Side-chain edits in a minibinder against plastocyanin

The target is plastocyanin from Methylococcaceae: MMSKNKILFLAANVLMMAAFACRAETIVVKGQGISFAPSVIKAQVGDIIAFKEMTGHFVDPVANLWPEGAEPMHSQMGADYNYEVKKEGLYVFKCPPHWGARMGAVMLVGNPADLSSTLDKYFSIAETEADAKPAKGLLKKFKETLAK

The starting design is a 94-residue minibinder: GLSAEEAYEAIKKQNEQAFKKYVEKKKAKKEAGDEDDKLDDDEFFKNLYDYGKLYFRQKLGIDEENQEAFDEAIEKMEDLLDEMREEIKEIFAQ

Co-folded model of the target and the binder:
């Protein structure tokens, strides 16, 4: 038999968790010319990345520059697109038609404990894998935002 | 849906903007002496060609009625990209 105090404690915890769950944000990313604006993104789990102005563009992951188990970004050519962020980590995405001109972005989700090692790994992949090679400049730009 | 002419004009506009930006980036890297992230012209134009074709397929819908329009749009895009290839050679020739 639950006492009045235990019921109040459980209700307060449920209310507190519900309050935390209500703070999802929508982050707009625009396809402007042959660039994403912004091209360095800070997000939290639960956010929506809303891709706008996507005429002539679409979004794919850069191979191997994606958190394990995270759903890929796959949009249709020319379509605006929403991506729900569900996993912490470091993401690099591209517009495939304009990847040769470096149309891509780096997104940090949350505050992953392995960020430093992940960034080192991503630089190594960008040195050795052809599809990831254009990501070097984007990763350098992202790393500069981390300067302490 | 978009007509073939409208689809081509949209891609033409995008390719011209992409080419302008690509040339600007290539000039800036040359001026800075940046050897770390060399741009590959063949890769750039291959991407424009491959994904221009994808755009036309998605916007025109491939069926018997649209096949000729699709082929014409591809030929126009190829001509444009060939002109851009020659232009970039001239810009960066010594």
């Amino acid at each position: 038999m639950m006492s009045k105090n235990k019921i109040l404690f459980l209700a307060a915890n449920v209310l507190m968790m519900a309050a935390f769950a209500c703070r999802a944000e929508t982050i707009v990313v625009k396809g402007q010319g042959i660039s994403f604006a912004p091209s360095v993104i800070k997000a939290q789990v639960g956010d929506i990345i809303a891709f706008k102005e996507m005429t002539g563009h679409f979004v794919d992951p850069v191979a191997n520059l994606w958190p394990e188990g995270a759903e890929p970004m796959h949009s249709q050519m020319g379509a605006d697109y929403n991506y729900e962020v569900k996993k912490e980590g470091l993401y690099v995405f591209k517009c495939p038609p304009h990847w040769g001109a470096r149309m891509g972005a780096v997104m940090l989700v949350g505050n992953p404990a392995d960020l430093s090692s992940t960034l080192d790994k991503y630089f190594s992949i960008a040195e050795t894998e052809a599809d990831a090679k254009p990501a070097k400049g984007l990763l350098k730009k992202f790393k500069e935002t981390l300067a302490k | 849906g978009l007509s073939a002419e409208e689809a081509y004009e949209a891609i033409k506009k995008q390719n011209e903007q992409a080419f302008k930006k690509y040339v600007e980036k290539k000039k800036a890297k040359k001026e800075a002496g940046d050897e770390d992230d060399k741009l590959d012209d063949d890769e750039f134009f291959k991407n424009l060609y491959d994904y221009g074709k994808l755009y036309f397929r998605q916007k025109l819908g491939i069926d018997e009625e649209n096949q000729e329009a699709f082929d014409e749009a591809i030929e126009k895009m190829e001509d444009l990209l060939d002109e851009m290839r020659e232009e970039i050679k001239e810009i960066f020739a010594q």

The site is built mostly from target loops. It offers nonpolar surface at Ile34, Phe58, Met77, Pro96 and Pro97, accessible backbone around Gly56, Gly100 and Ala101, and a positive charge at Arg102. The binder's first helix runs past target Gly56, Ile34 and Ala101, while its second covers Phe58, Met77 and the prolines.

All structures and outcomes here are computed predictions, not laboratory measurements. Each mutant is compared with the parent, meaning the best design so far.

In the presence of Y55F, predicted binding is enhanced. Tyr55, in the binder's second helix, rests against target Met77; phenylalanine keeps that contact and also reaches target Thr55 and Gly56. Losing the hydroxyl may let the ring settle closer to this loop, although contacts also shift along the first helix. This mutant becomes the parent.

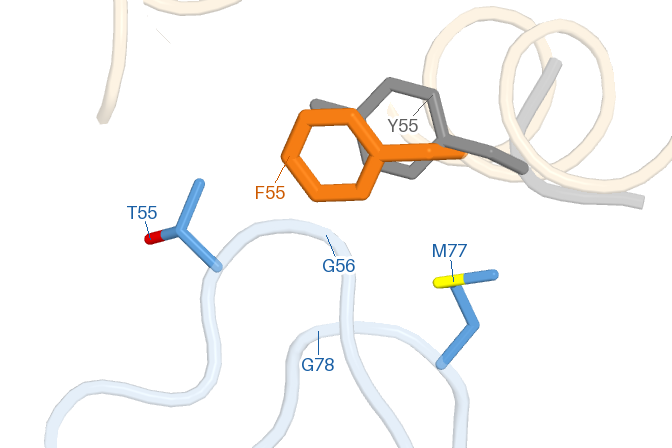
Y55F beside target Thr55, Gly56, Met77 and Gly78, with the old side chain gray, the new one orange and target residues blue. Only one of the repeated predictions is pictured each time, with dashes for its possible hydrogen bonds; the text follows the consensus of the predictions, so the two can differ.

As for Q17N, the binder is expected to bind about as well as before. Shortening this first-helix side chain removes its contact with target Ile34. Gains elsewhere, including a salt bridge from binder Asp37 to target Arg102, may offset the loss. The parent stays.

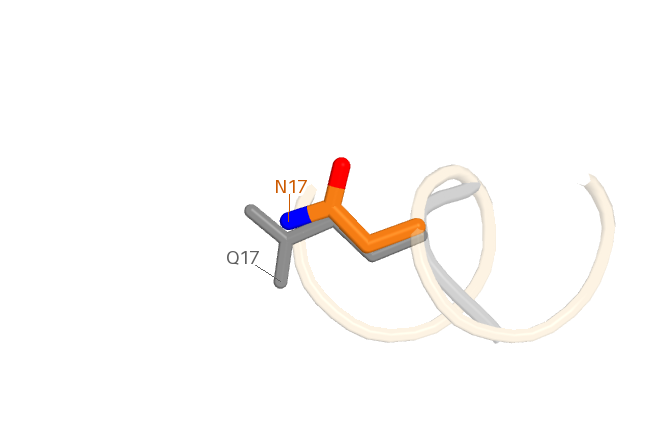
Q17N, with the old binder laid onto the new pose and no target residue near enough to draw.

Consider Y51M. Predicted affinity falls sharply, and the edit is discarded. Binder Tyr51, in the second helix, lies against target Phe58, Met77, Pro96 and Pro97; with methionine, the binder cannot be placed reliably. A flexible chain is probably a poor substitute for a broad, rigid ring on this patch.

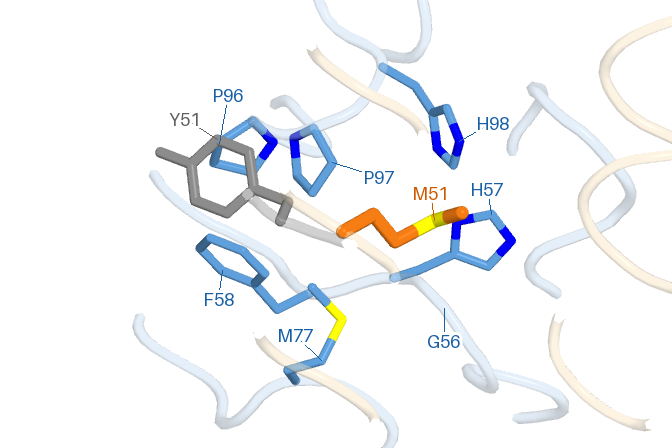
Y51M among target residues including Phe58, Met77, Pro96 and Pro97.

With I11N, modelled binding is enhanced. Ile11, in the binder's first helix, only grazes target Gly56, and asparagine makes no lasting contact, so the contacts do not explain the gain. The edit is carried forward.

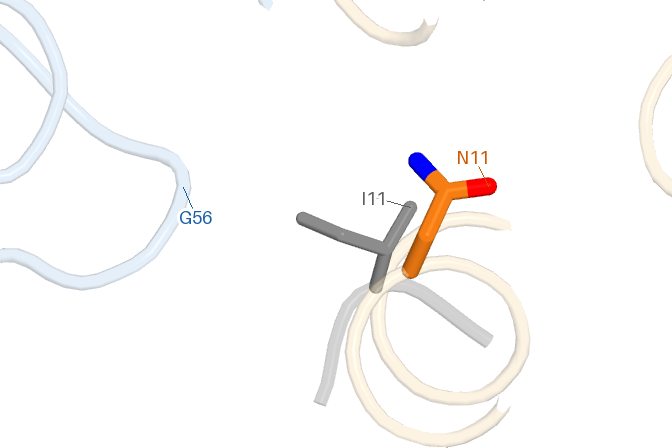
I11N near target Gly56.

As for K25L, the binder is predicted to bind better. Lys25, in the binder's first helix, lies against target Arg102, bringing positive charges together. Leucine keeps the packing without the charge, which probably relieves repulsion. This mutant becomes the parent.

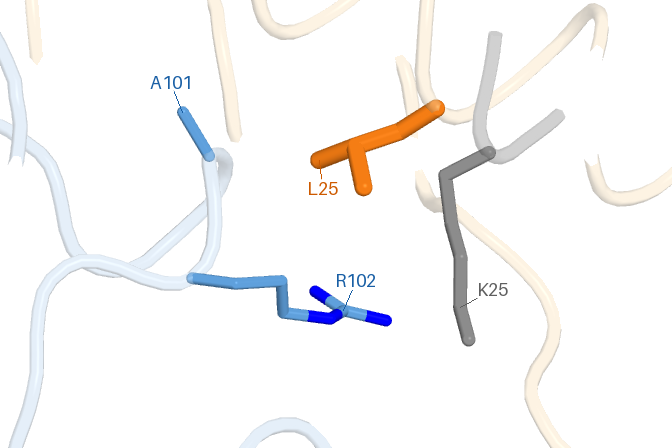
K25L beside target Ala101 and Arg102.

Consider A93S. Computed affinity is neither raised nor lowered. The position lies in the binder's C-terminal tail, where neither alanine nor serine engages the target, and the edit is not kept.

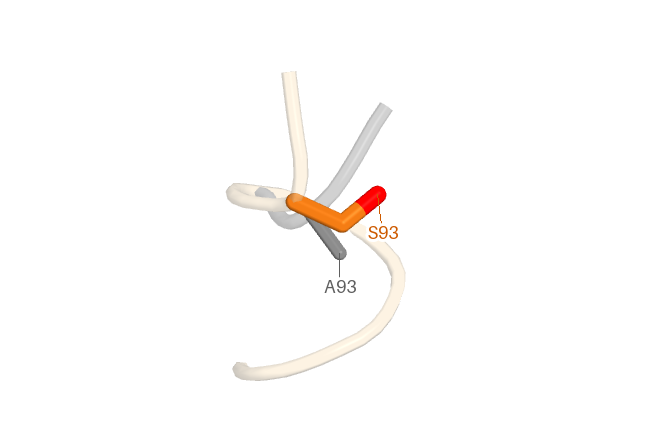
A93S, with no target residue close enough to draw.

In the presence of I91L, predicted binding appears unaffected. Neither isomer holds a target contact from this third-helix position. Binder Gln58 gains a hydrogen bond to the backbone of target Met77, without evident benefit, and the parent stays.

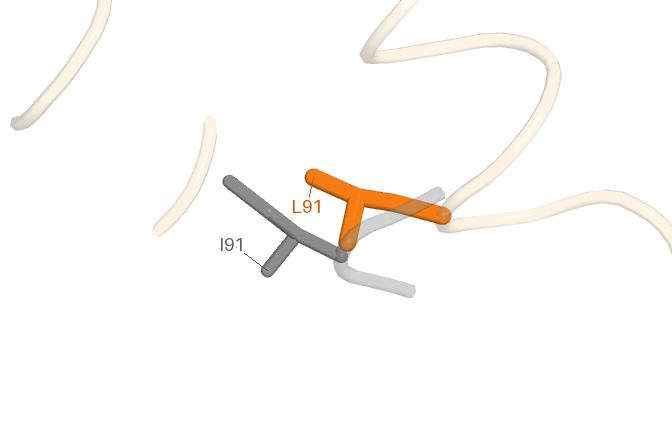
I91L, with no target residue in drawing range.

As for K21D, the binder is expected to bind worse, and the edit is dropped. Binder Lys21, in the first helix, lies along target Ile34 and Ala101 and donates a hydrogen bond to the Ala101 backbone. Aspartate keeps only the Ile34 contact, and neighboring contacts rearrange. Its short, negative side chain probably suits the backbone carbonyls here poorly.

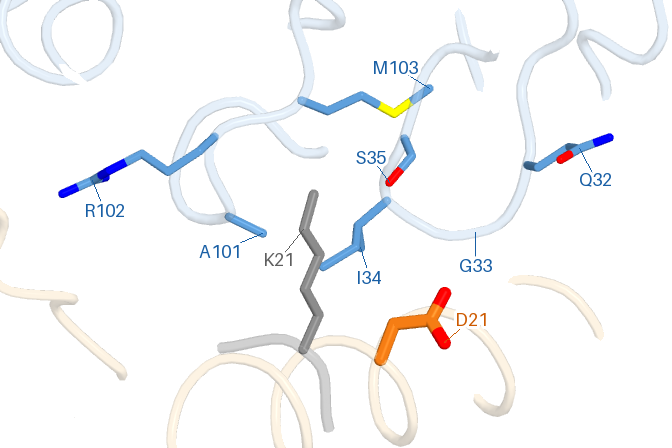
K21D with target residues including Ile34, Ser35, Ala101 and Arg102.

Consider E78K. Predicted affinity stays about level with the parent's. The charge reversal falls in the third helix, where neither side chain has a persistent target partner. It is not retained.

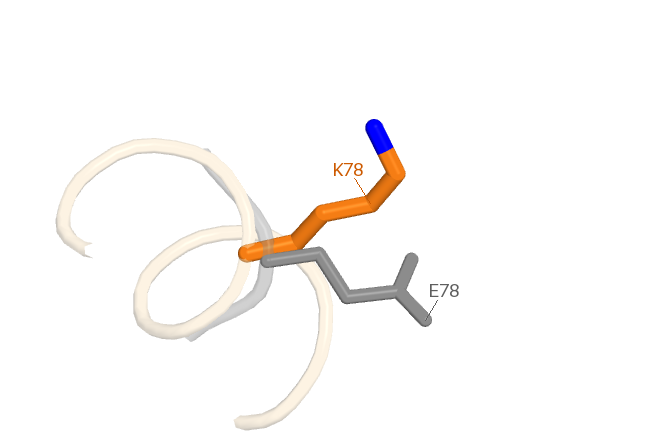
E78K, with no target residue near enough to show.

In the presence of Q17L and K21S together, modelled binding appears unaffected. Binder Ser21 loses lysine's hydrogen bond and only brushes target Ile34 and Ala101, while binder Leu17 keeps the Ile34 contact and adds target Gly33. The added packing may compensate, but the effects cannot be separated. Neither edit is kept.

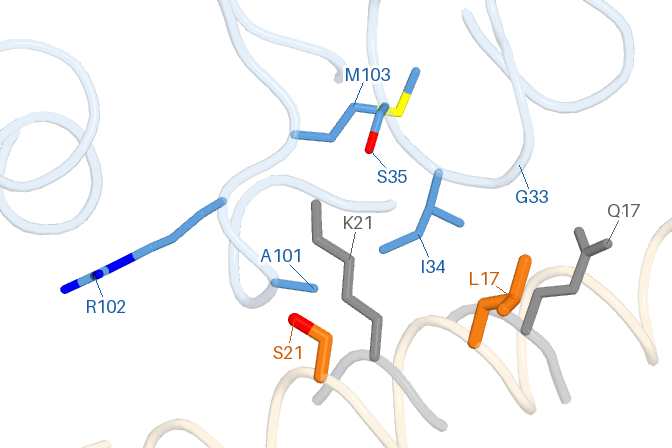
Q17L and K21S near target Gly33, Ile34, Ser35 and Ala101.

As for K21R with L39E, the binder ends up with better predicted binding. Binder Arg21 preserves lysine's contacts and adds hydrogen bonds to target Ser35 and the Ile34 backbone, as its branched guanidinium group can donate in several directions. In the second helix, binder Leu39 skims target Arg102, whereas Glu39 has no stable partner. Target Lys133 also gains a salt bridge with binder Asp40, while coming near the like charge of binder Lys29. Arginine offers a plausible explanation, but neither edit is tested alone. Both are carried forward.

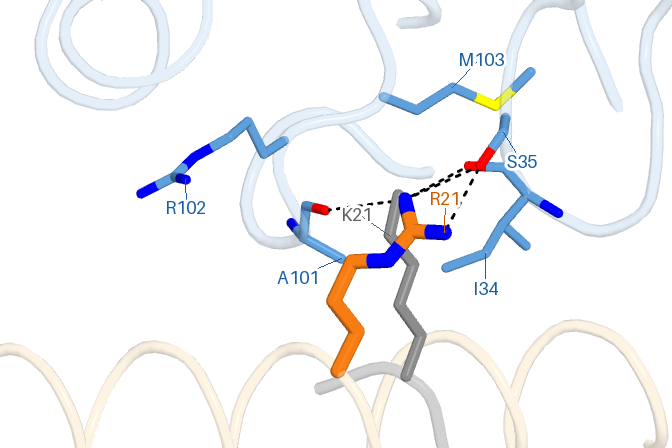
K21R with target Ile34, Ser35, Ala101, Arg102 and Met103.

Consider Q17E. Expected affinity is essentially unchanged. Glutamate rests on target Ile34 as glutamine does, suggesting that this contact tolerates a negative charge. The parent stays.

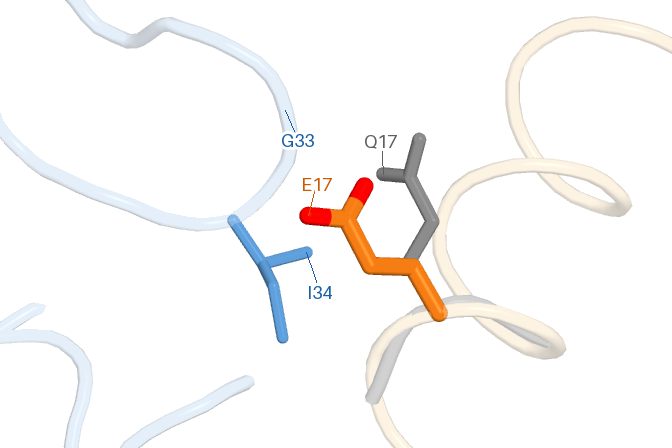
Q17E beside target Gly33 and Ile34.

With Q17F, computed binding again appears unaffected. The ring covers target Gly33 as well as Ile34, but binder Arg21 and Gln58 lose their hydrogen bonds to the backbone of target Ala101 and Met77, respectively. Extra bulk seems to bring no net advantage, and the edit is set aside.

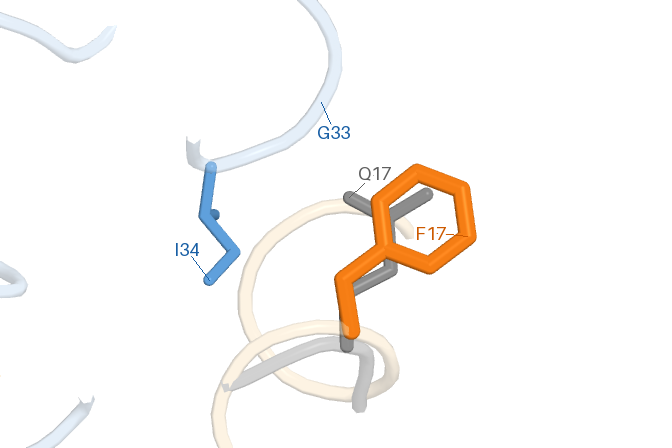
Q17F beside target Gly33 and Ile34.

As for D40E with Y51F, the binder is predicted to bind about as well as the parent. Binder Phe51 keeps tyrosine's packing partners, which suggests that the hydroxyl is dispensable. Binder Glu40, also in the second helix, loses the salt bridge to target Lys133, at no apparent cost in this pairing. Neither edit is retained.

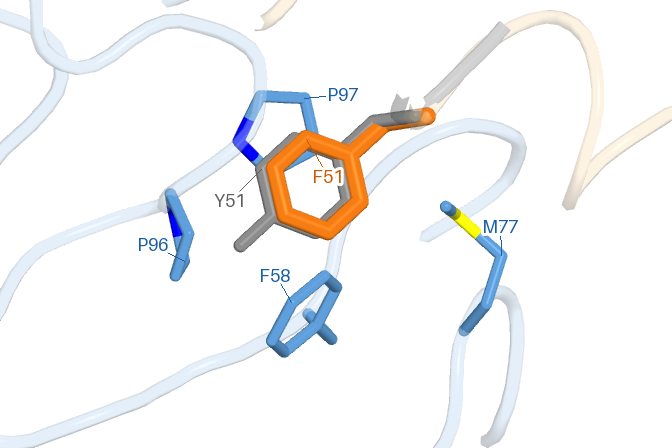
Y51F against target Phe58, Met77, Pro96 and Pro97.

Consider Q17S. Modelled affinity is neither raised nor lowered. Even serine maintains the contact with target Ile34, further evidence that binder position 17 is permissive. The parent keeps its glutamine.

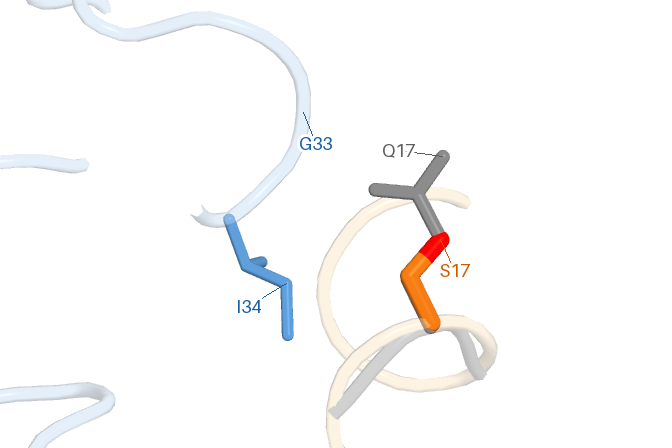
Q17S beside target Gly33 and Ile34.

In the presence of Y51L and F55L, predicted binding is diminished. Binder Leu51 keeps target Met77 and Pro97 but trades Phe58 and Pro96 for Gly56 and His98. Binder Leu55 leaves target Thr55 and Gly56 for Met77. Branched side chains probably fit this surface less well than flat rings, although the loss cannot be assigned to either edit. Both are discarded.

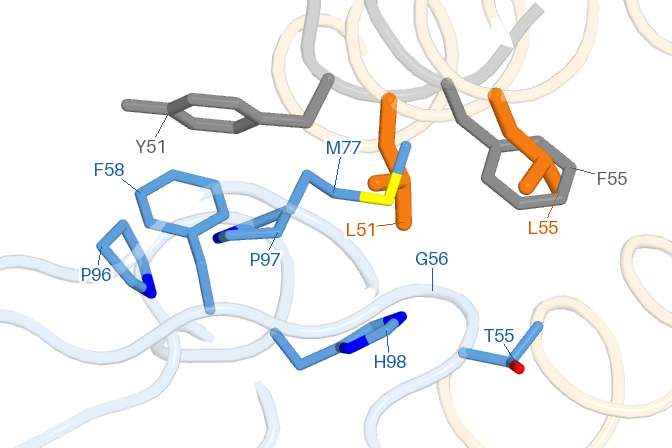
Y51L and F55L among target Thr55, Gly56, Phe58, Met77, Pro96, Pro97 and His98.

As for Y22N, the binder is expected to bind far worse, and the edit is rejected. Binder Tyr22, in the first helix, makes only glancing contact with target Gly100 and Ala101, yet the mutant has no dependable binding position. Such light contacts do not explain the loss; the ring may instead support the arrangement of the binder's own helices.

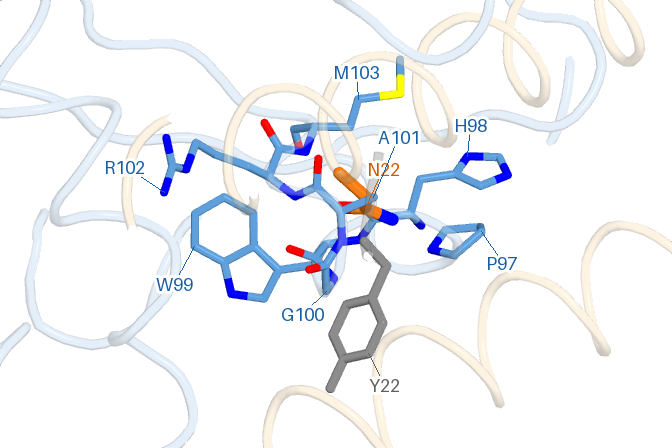
Y22N laid onto the parent's pose, near target residues Pro97 through Met103.

Consider F44L. Predicted affinity remains about the same. Leucine takes over the second helix's contact with target Gly100, so a ring seems unnecessary here. The parent stays.

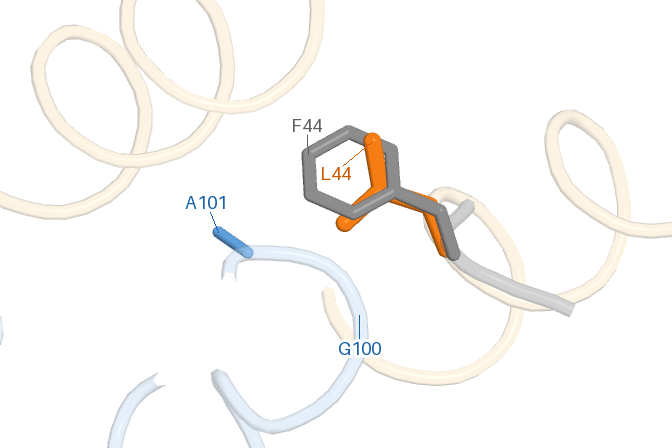
F44L beside target Gly100 and Ala101.

The best design overall carries I11N, K21R, K25L, L39E and Y55F. It has a confidently modelled interface and is predicted to bind far better than the starting design.

Its sequence is: GLSAEEAYEANKKQNEQAFKRYVELKKAKKEAGDEDDKEDDDEFFKNLYDYGKLFFRQKLGIDEENQEAFDEAIEKMEDLLDEMREEIKEIFAQ

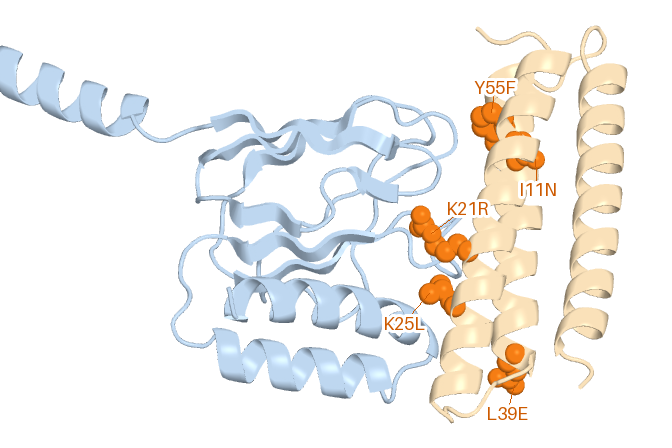
The final complex, with the target pale blue, the binder pale orange and side chains that differ from the start as orange spheres.

Against this target, the predictions favor aromatic rings on the binder's second helix: tyrosine or phenylalanine at position 51, over target Phe58, Met77, Pro96 and Pro97, and phenylalanine at 55, against target Thr55 and Gly56. On the first helix they favor a long hydrogen-bond donor at 21 (arginine, tested alongside Glu39) for the target backbone at Ile34 and Ala101, tyrosine retained at 22, and uncharged leucine at 25 beside target Arg102. Asparagine is preferred to isoleucine at 11, for unclear reasons.

Binder Gln14, Asn47, Leu54 and Gln58 also line the interface, but their preferences are untested. Position 17 accepts varied side chains, and 44 accepts leucine as well as phenylalanine. The predictions argue against replacing the second helix's rings at 51 and 55 with aliphatic chains, placing aspartate at 21 or asparagine at 22, and setting a positive charge against target Arg102.